A minibinder against a DUF943 family protein from Erwinia tracheiphila

The binder covered an exposed strand of the target, the end of a neighbouring helix and several surrounding loops. The target was a DUF943 family protein from Erwinia tracheiphila, and the binder had 86 residues. All structures and outcomes here were computed, and none was measured.

Target sequence: MRDQQVCVTTDILVNNFPYTDKGKIDWWLKNKDMFKEKYGIPKPDSDGSFTVNFWDFGDGYVETDGYDRLCFSDMKPPLNCINKNSLMFVKNGKNTGMSFWVDGGIYRVKENGKTVKSNYE

Starting binder: MKYIALPYSKGKNPSLFLPIGNQTIIIRQNISLDEELKILKERGYEILQIEESKEPGLYYLKKADEDEEDEEPIYFDPKTGKFYKK

In the starting model, the binder's third strand paired with the target strand running from T10 to V14. The loop before it lay against the target's N15 and N16, while the binder's helix sat near the target's Y39 and K43.

1. The binder was altered by K63V, and its predicted grip on the target loosened. Neither side chain at this fifth-strand position kept steady contact with the target. Binder R43 lost touch with target G40, but that hardly explains the result.

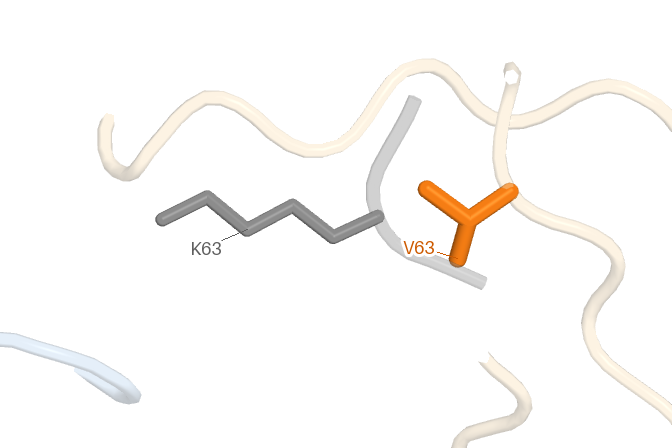
K63V, with the old binder laid onto the new pose and no target residue close enough to draw; in close-ups the old side chain is gray, the new one orange and the target's residues blue. Here and below, any dashes link polar atoms that lie close in one sampled model; the description keeps to bonds found in a majority of the models.

2. Consider T24M, which neither raised nor lowered the predicted affinity. The loop threonine had hydrogen-bonded to target N15, through backbone and side chain, and rested against target F57. Methionine kept none of this. Binder I27 gained contact with target F35 as binder I25 left target W27. Well connected as it looked, the threonine appeared dispensable.

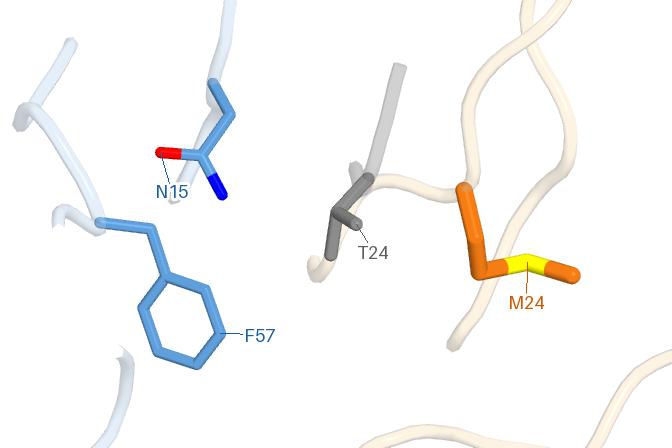
T24M with target N15 and F57.

3. All told, the N22H variant was predicted to bind no differently. The asparagine's backbone had hydrogen-bonded to target N16, whereas histidine made no lasting contact. That bond at the rim of the site probably contributed little.

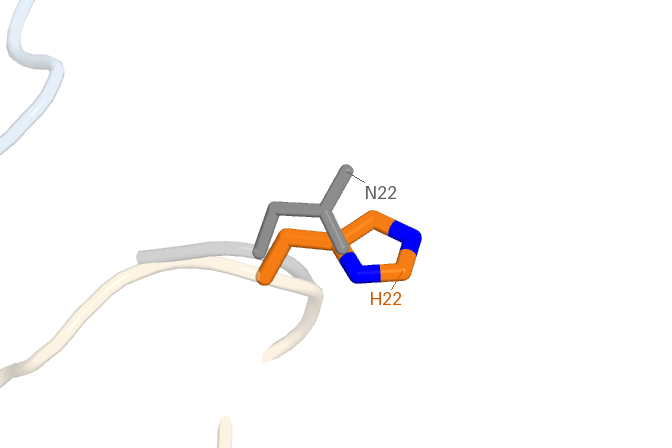
N22H, with no target residue close enough to draw.

4. Compared with the best design so far, the binder carrying I26S+R28P showed a large loss of predicted affinity. In the third strand, I26 had paired with the backbone of target L13 and nestled among L13, F57 and Y61. R28 had paired with target D11, lain against L13, F72 and M75, and formed a salt bridge with D74. The variant could not be placed reliably. Serine offers little hydrophobic surface and proline lacks a backbone NH, so either edit could have undermined the strand.

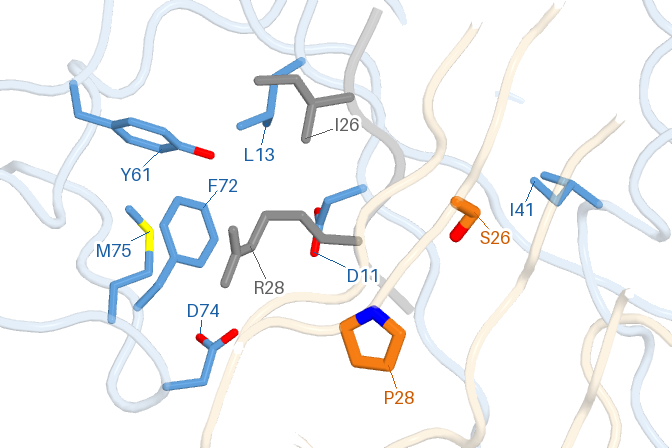
I26S+R28P laid onto the earlier design's pose, with target residues including D11, L13, Y61 and D74.

5. The edits P7T+Y45F tightened the modelled grip. Position 7, in the first strand, had no steady target contact before or after. In the fourth strand, Y45 had touched target Y39, and phenylalanine reached K38 as well, while binder L40 left Y39. A ring without its hydroxyl may suit that partly nonpolar patch, or threonine may suit a strand better than proline. Their effects could not be separated, and both were carried forward.

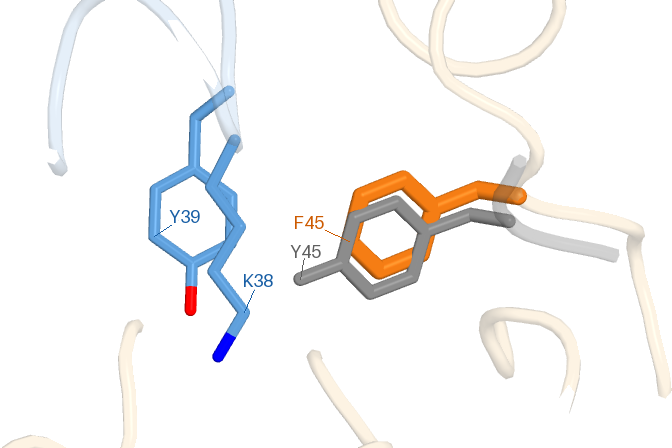
Y45F with target K38 and Y39.

6. With N22R+R43L, predicted affinity stayed about level. Binder N22 had only grazed target N15 and N16, and arginine made no steady contact. In the binder's helix, R43 had hydrogen-bonded to the backbone of target K36 and lain along K38, Y39 and G40; leucine kept only Y39. Binder Q23 also lost its hold on target N16 and W27. The contacts do not explain why this cost so little.

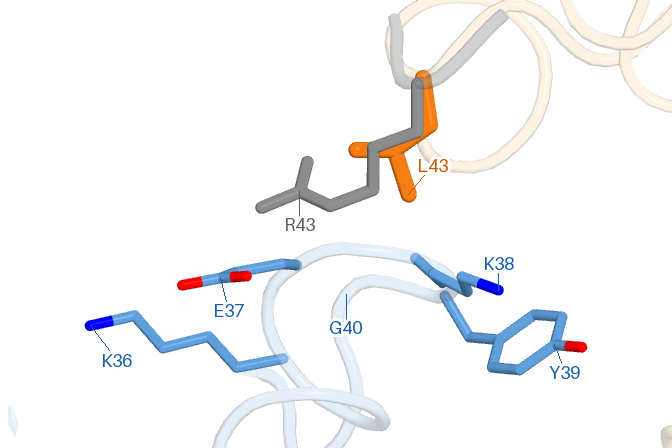
R43L with target K36 to G40.

7. The P14V variant was expected to bind about as well as the best design so far. Neither loop residue engaged the target. Elsewhere, binder Q29 lost its contacts with target T10 and K43, while binder L16, R28 and N30 gained contacts with target Y39, L13 and T9, respectively. These shifts may have offset one another.

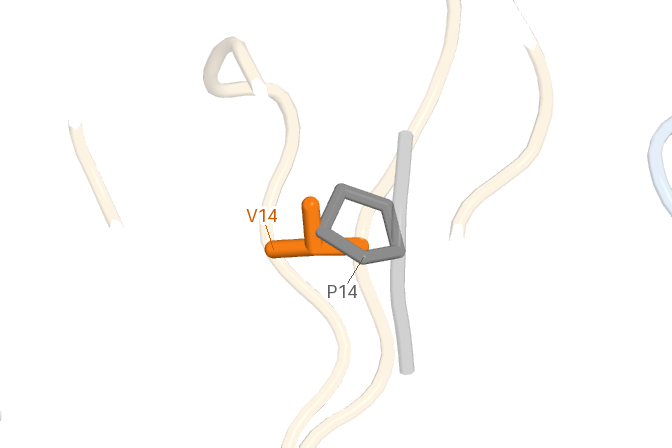
P14V, with no target residue close enough to draw.

8. The binder carrying Q49A showed no appreciable change in computed affinity. This fourth-strand position had no steady target contact with either side chain, so trimming it presumably removed nothing the interface used.

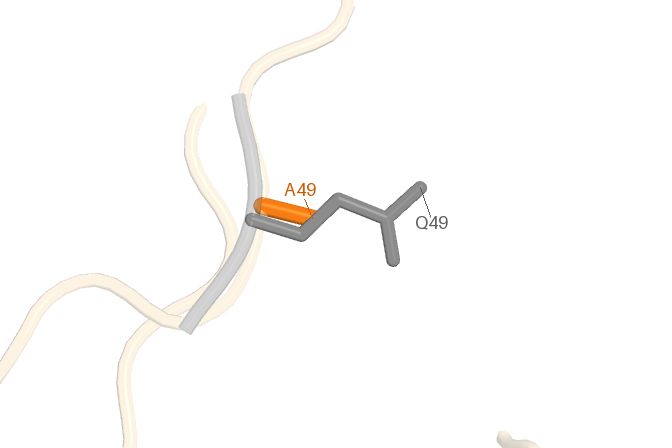
Q49A, with no target residue close enough to draw.

9. The binder was next altered by G57K, which strengthened its predicted hold. Neither glycine nor lysine engaged the target, and the only gain was binder N30 settling against target T9. Replacing a flexible glycine might have steadied the fifth strand, though the contacts leave the cause open. The edit joined P7T+Y45F in the best design so far.

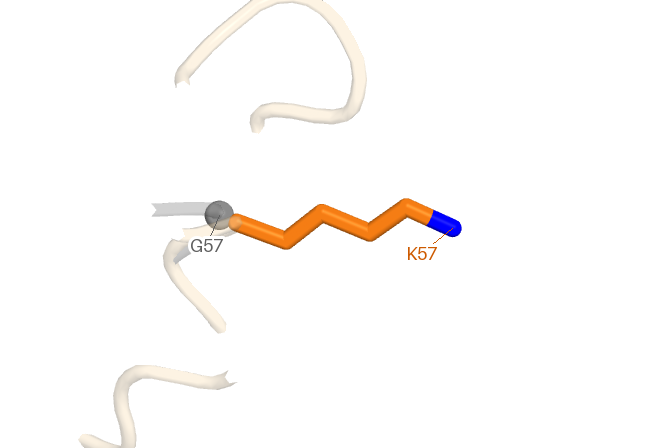
G57K, with no target residue close enough to draw.

10. Consider I26E+Q29S, which lowered the predicted affinity. Glutamate kept the backbone pairing with target L13, still touched L13 and Y61, and added a hydrogen bond to Y61, but lost F57. Serine gave up the hydrogen bonds of Q29 to target T10 and K43 and merely brushed D74. A charge in the hydrophobic patch is a plausible cause, since the Q29 contacts had vanished harmlessly in variant 7, but neither edit was tested alone.

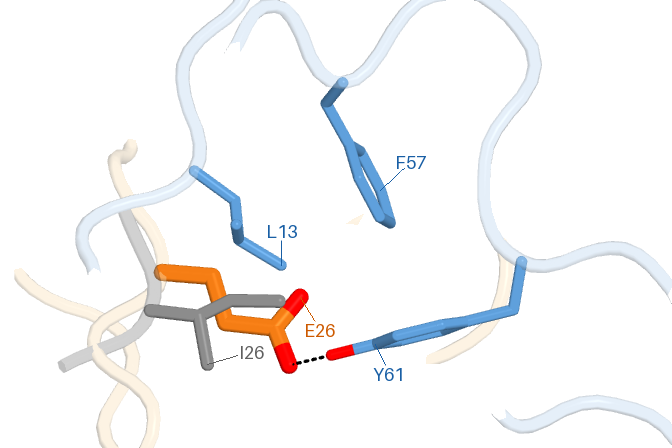
I26E with target L13, F57 and Y61.

11. Overall, the I39F+R43Q variant was predicted to bind more weakly. In the binder's helix, I39 had leaned on target K43, whereas phenylalanine lay against target Y39 and G40. Binder E35 also stopped nestling against K43. Glutamine, like the earlier leucine, kept only Y39 of the arginine's partners. Since that loss had been tolerated in variant 6, the bulky ring is the likelier cause, though it was not isolated.

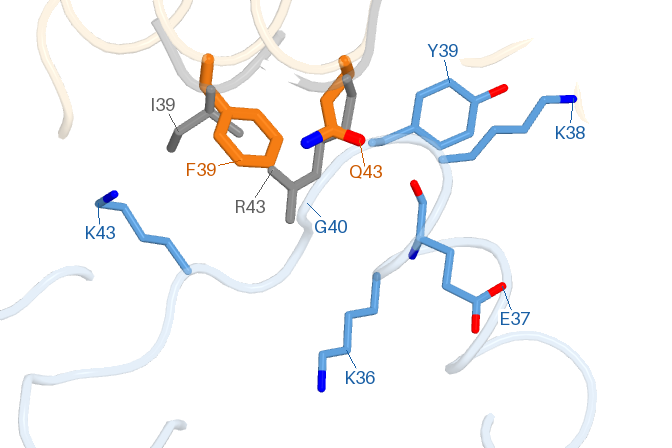
I39F+R43Q with target K36 to G40 and K43.

12. Against the best design so far, the binder carrying E66L showed essentially unchanged predicted affinity. The loop glutamate had formed a salt bridge with target K38, and leucine offered no contact in its place. Peripheral ion pairs compete with water, which may be why this one seemed expendable.

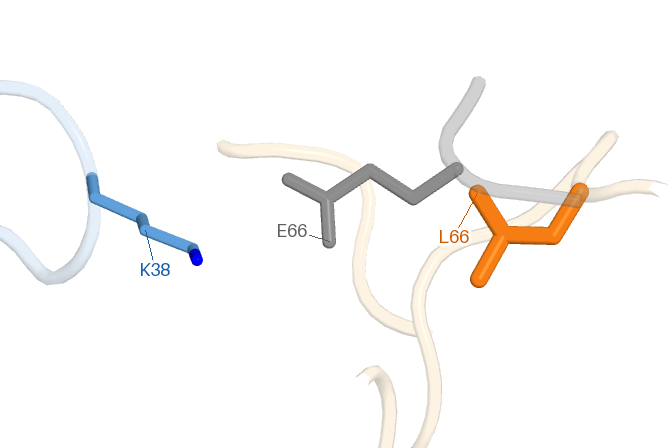
E66L with target K38.

13. The edit Q23S greatly loosened the modelled grip. From the loop before the third strand, glutamine had hydrogen-bonded to the backbones of target N15 and N16, and had both bonded to and rested against W27. Serine kept only the N16 bond, and binder T24 lost hydrogen bonds to N15. New contacts from binder S9 and K12 to the target loop around M75 did not compensate. Serine was probably too short to bridge the site.

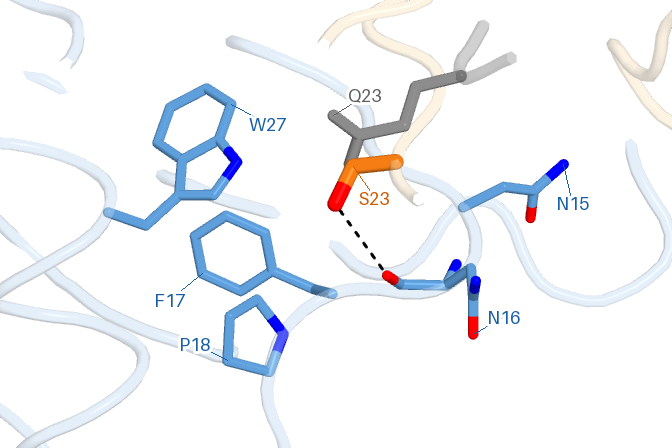
Q23S with target residues including N15, N16 and W27.

14. With L18M, the expected affinity neither rose nor fell. Leucine and methionine both lay against target F35 and Y39 from the binder's second strand. This aromatic surface seemed content with either medium-sized hydrophobic side chain.

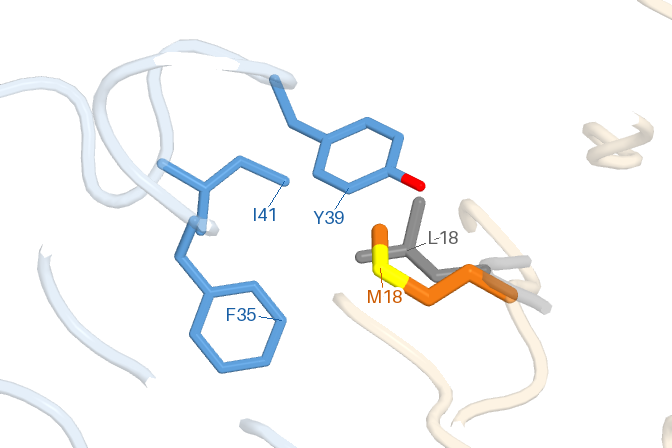
L18M with target F35, Y39 and I41.

15. All told, the P78G variant was predicted to bind much as before. Proline and glycine alike only skimmed target Y61 from a binder loop, so there was apparently little to lose. The contact between binder N30 and target T9 loosened without evident cost.

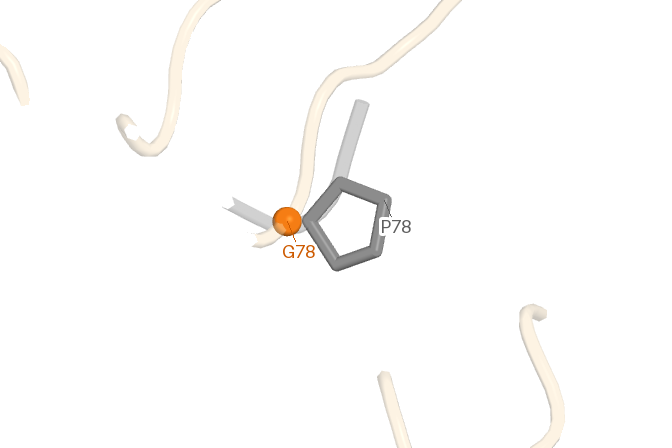
P78G, with no target residue close enough to draw.

16. The binder carrying Q23L showed a loss of predicted affinity. Leucine touched target N16 and W27 but could make none of the glutamine's side-chain hydrogen bonds, and binder T24 again lost bonds to N15. The penalty was smaller than with serine, suggesting that bulk against W27 helps but that the site prefers reach and a polar tip together.

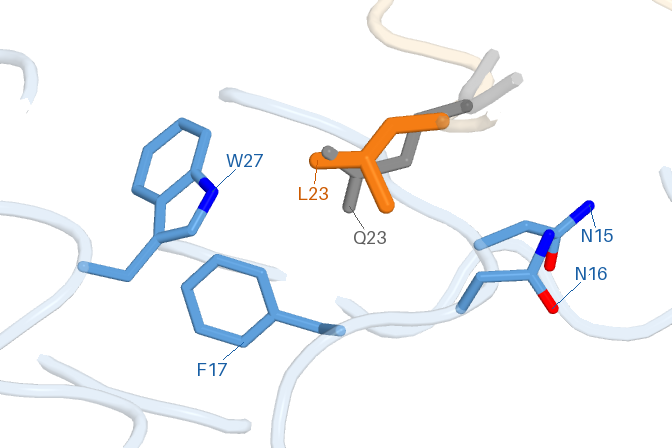
Q23L with target N15, N16, F17 and W27.

17. The binder was altered by R28P alone, and its predicted grip weakened sharply. Proline still touched target L13 and F72, but the backbone pairing with D11 and the salt bridge with D74 were gone. Binder Q23 also lost contacts with target N15 and W27. Proline can supply neither the NH nor the charge, and either loss could matter. This edit was thus damaging without I26S, whose share in variant 4 remained unknown.

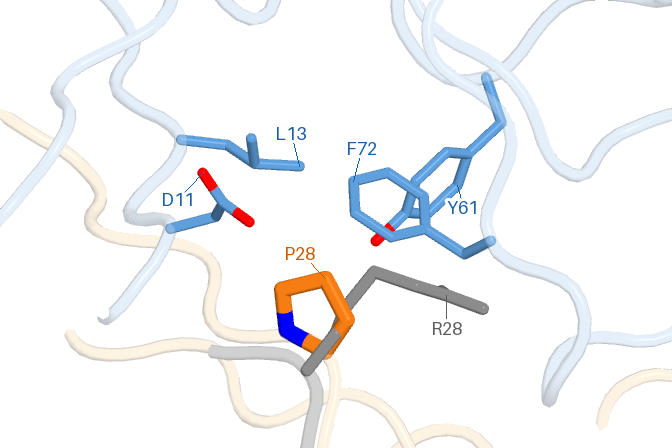
R28P, with the old binder laid onto the new pose, beside target D11, L13, Y61 and F72.

18. Consider A5G, which raised the predicted affinity over the best design so far. Neither residue at this first-strand position held a steady target contact, and binder N30 eased away from target T9. The contacts do not account for the gain. The edit was kept.

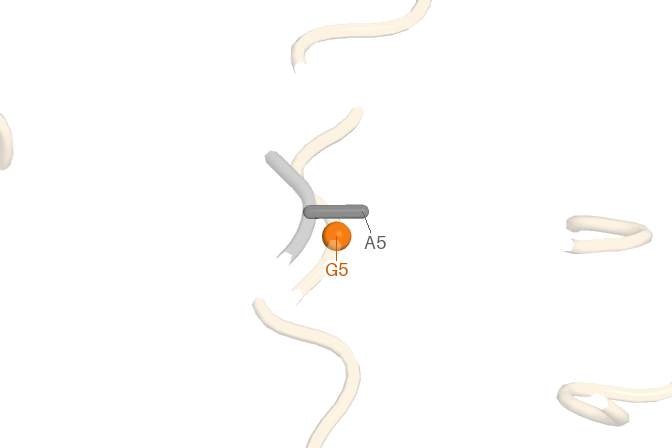
A5G, with no target residue close enough to draw.

The best design overall carried A5G+P7T+Y45F+G57K. It was predicted to bind far more strongly than the starting binder, with a confidently modelled interface, although only F45 among the new residues touched the target steadily.

Final binder: MKYIGLTYSKGKNPSLFLPIGNQTIIIRQNISLDEELKILKERGFEILQIEESKEPKLYYLKKADEDEEDEEPIYFDPKTGKFYKK

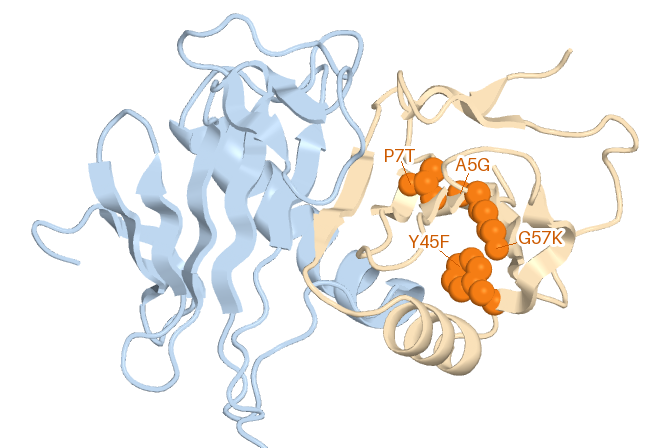
The final complex, with the target pale blue, the binder pale orange and side chains that differ from the start as orange spheres.

For this target, the predictions favor a binder strand paired with the backbone of target D11 and L13. The clearest preferences were for arginine at binder position 28, within reach of target D74, and glutamine at 23, spanning target N15, N16 and W27. On less direct evidence, they favor a hydrophobic residue at 26 against target L13, F57 and Y61, and isoleucine at 39 beside target K43. The target's F35 and Y39 were covered by nonpolar side chains, with leucine or methionine serving at binder 18 and phenylalanine retained at 45. Binder positions 22, 24 and 66 looked tolerant, while edits away from the interface could shift the prediction either way. The predictions argue against proline at 28, a short or purely nonpolar residue at 23, valine at 63 and, more tentatively, a charge at 26 or a bulky ring at 39.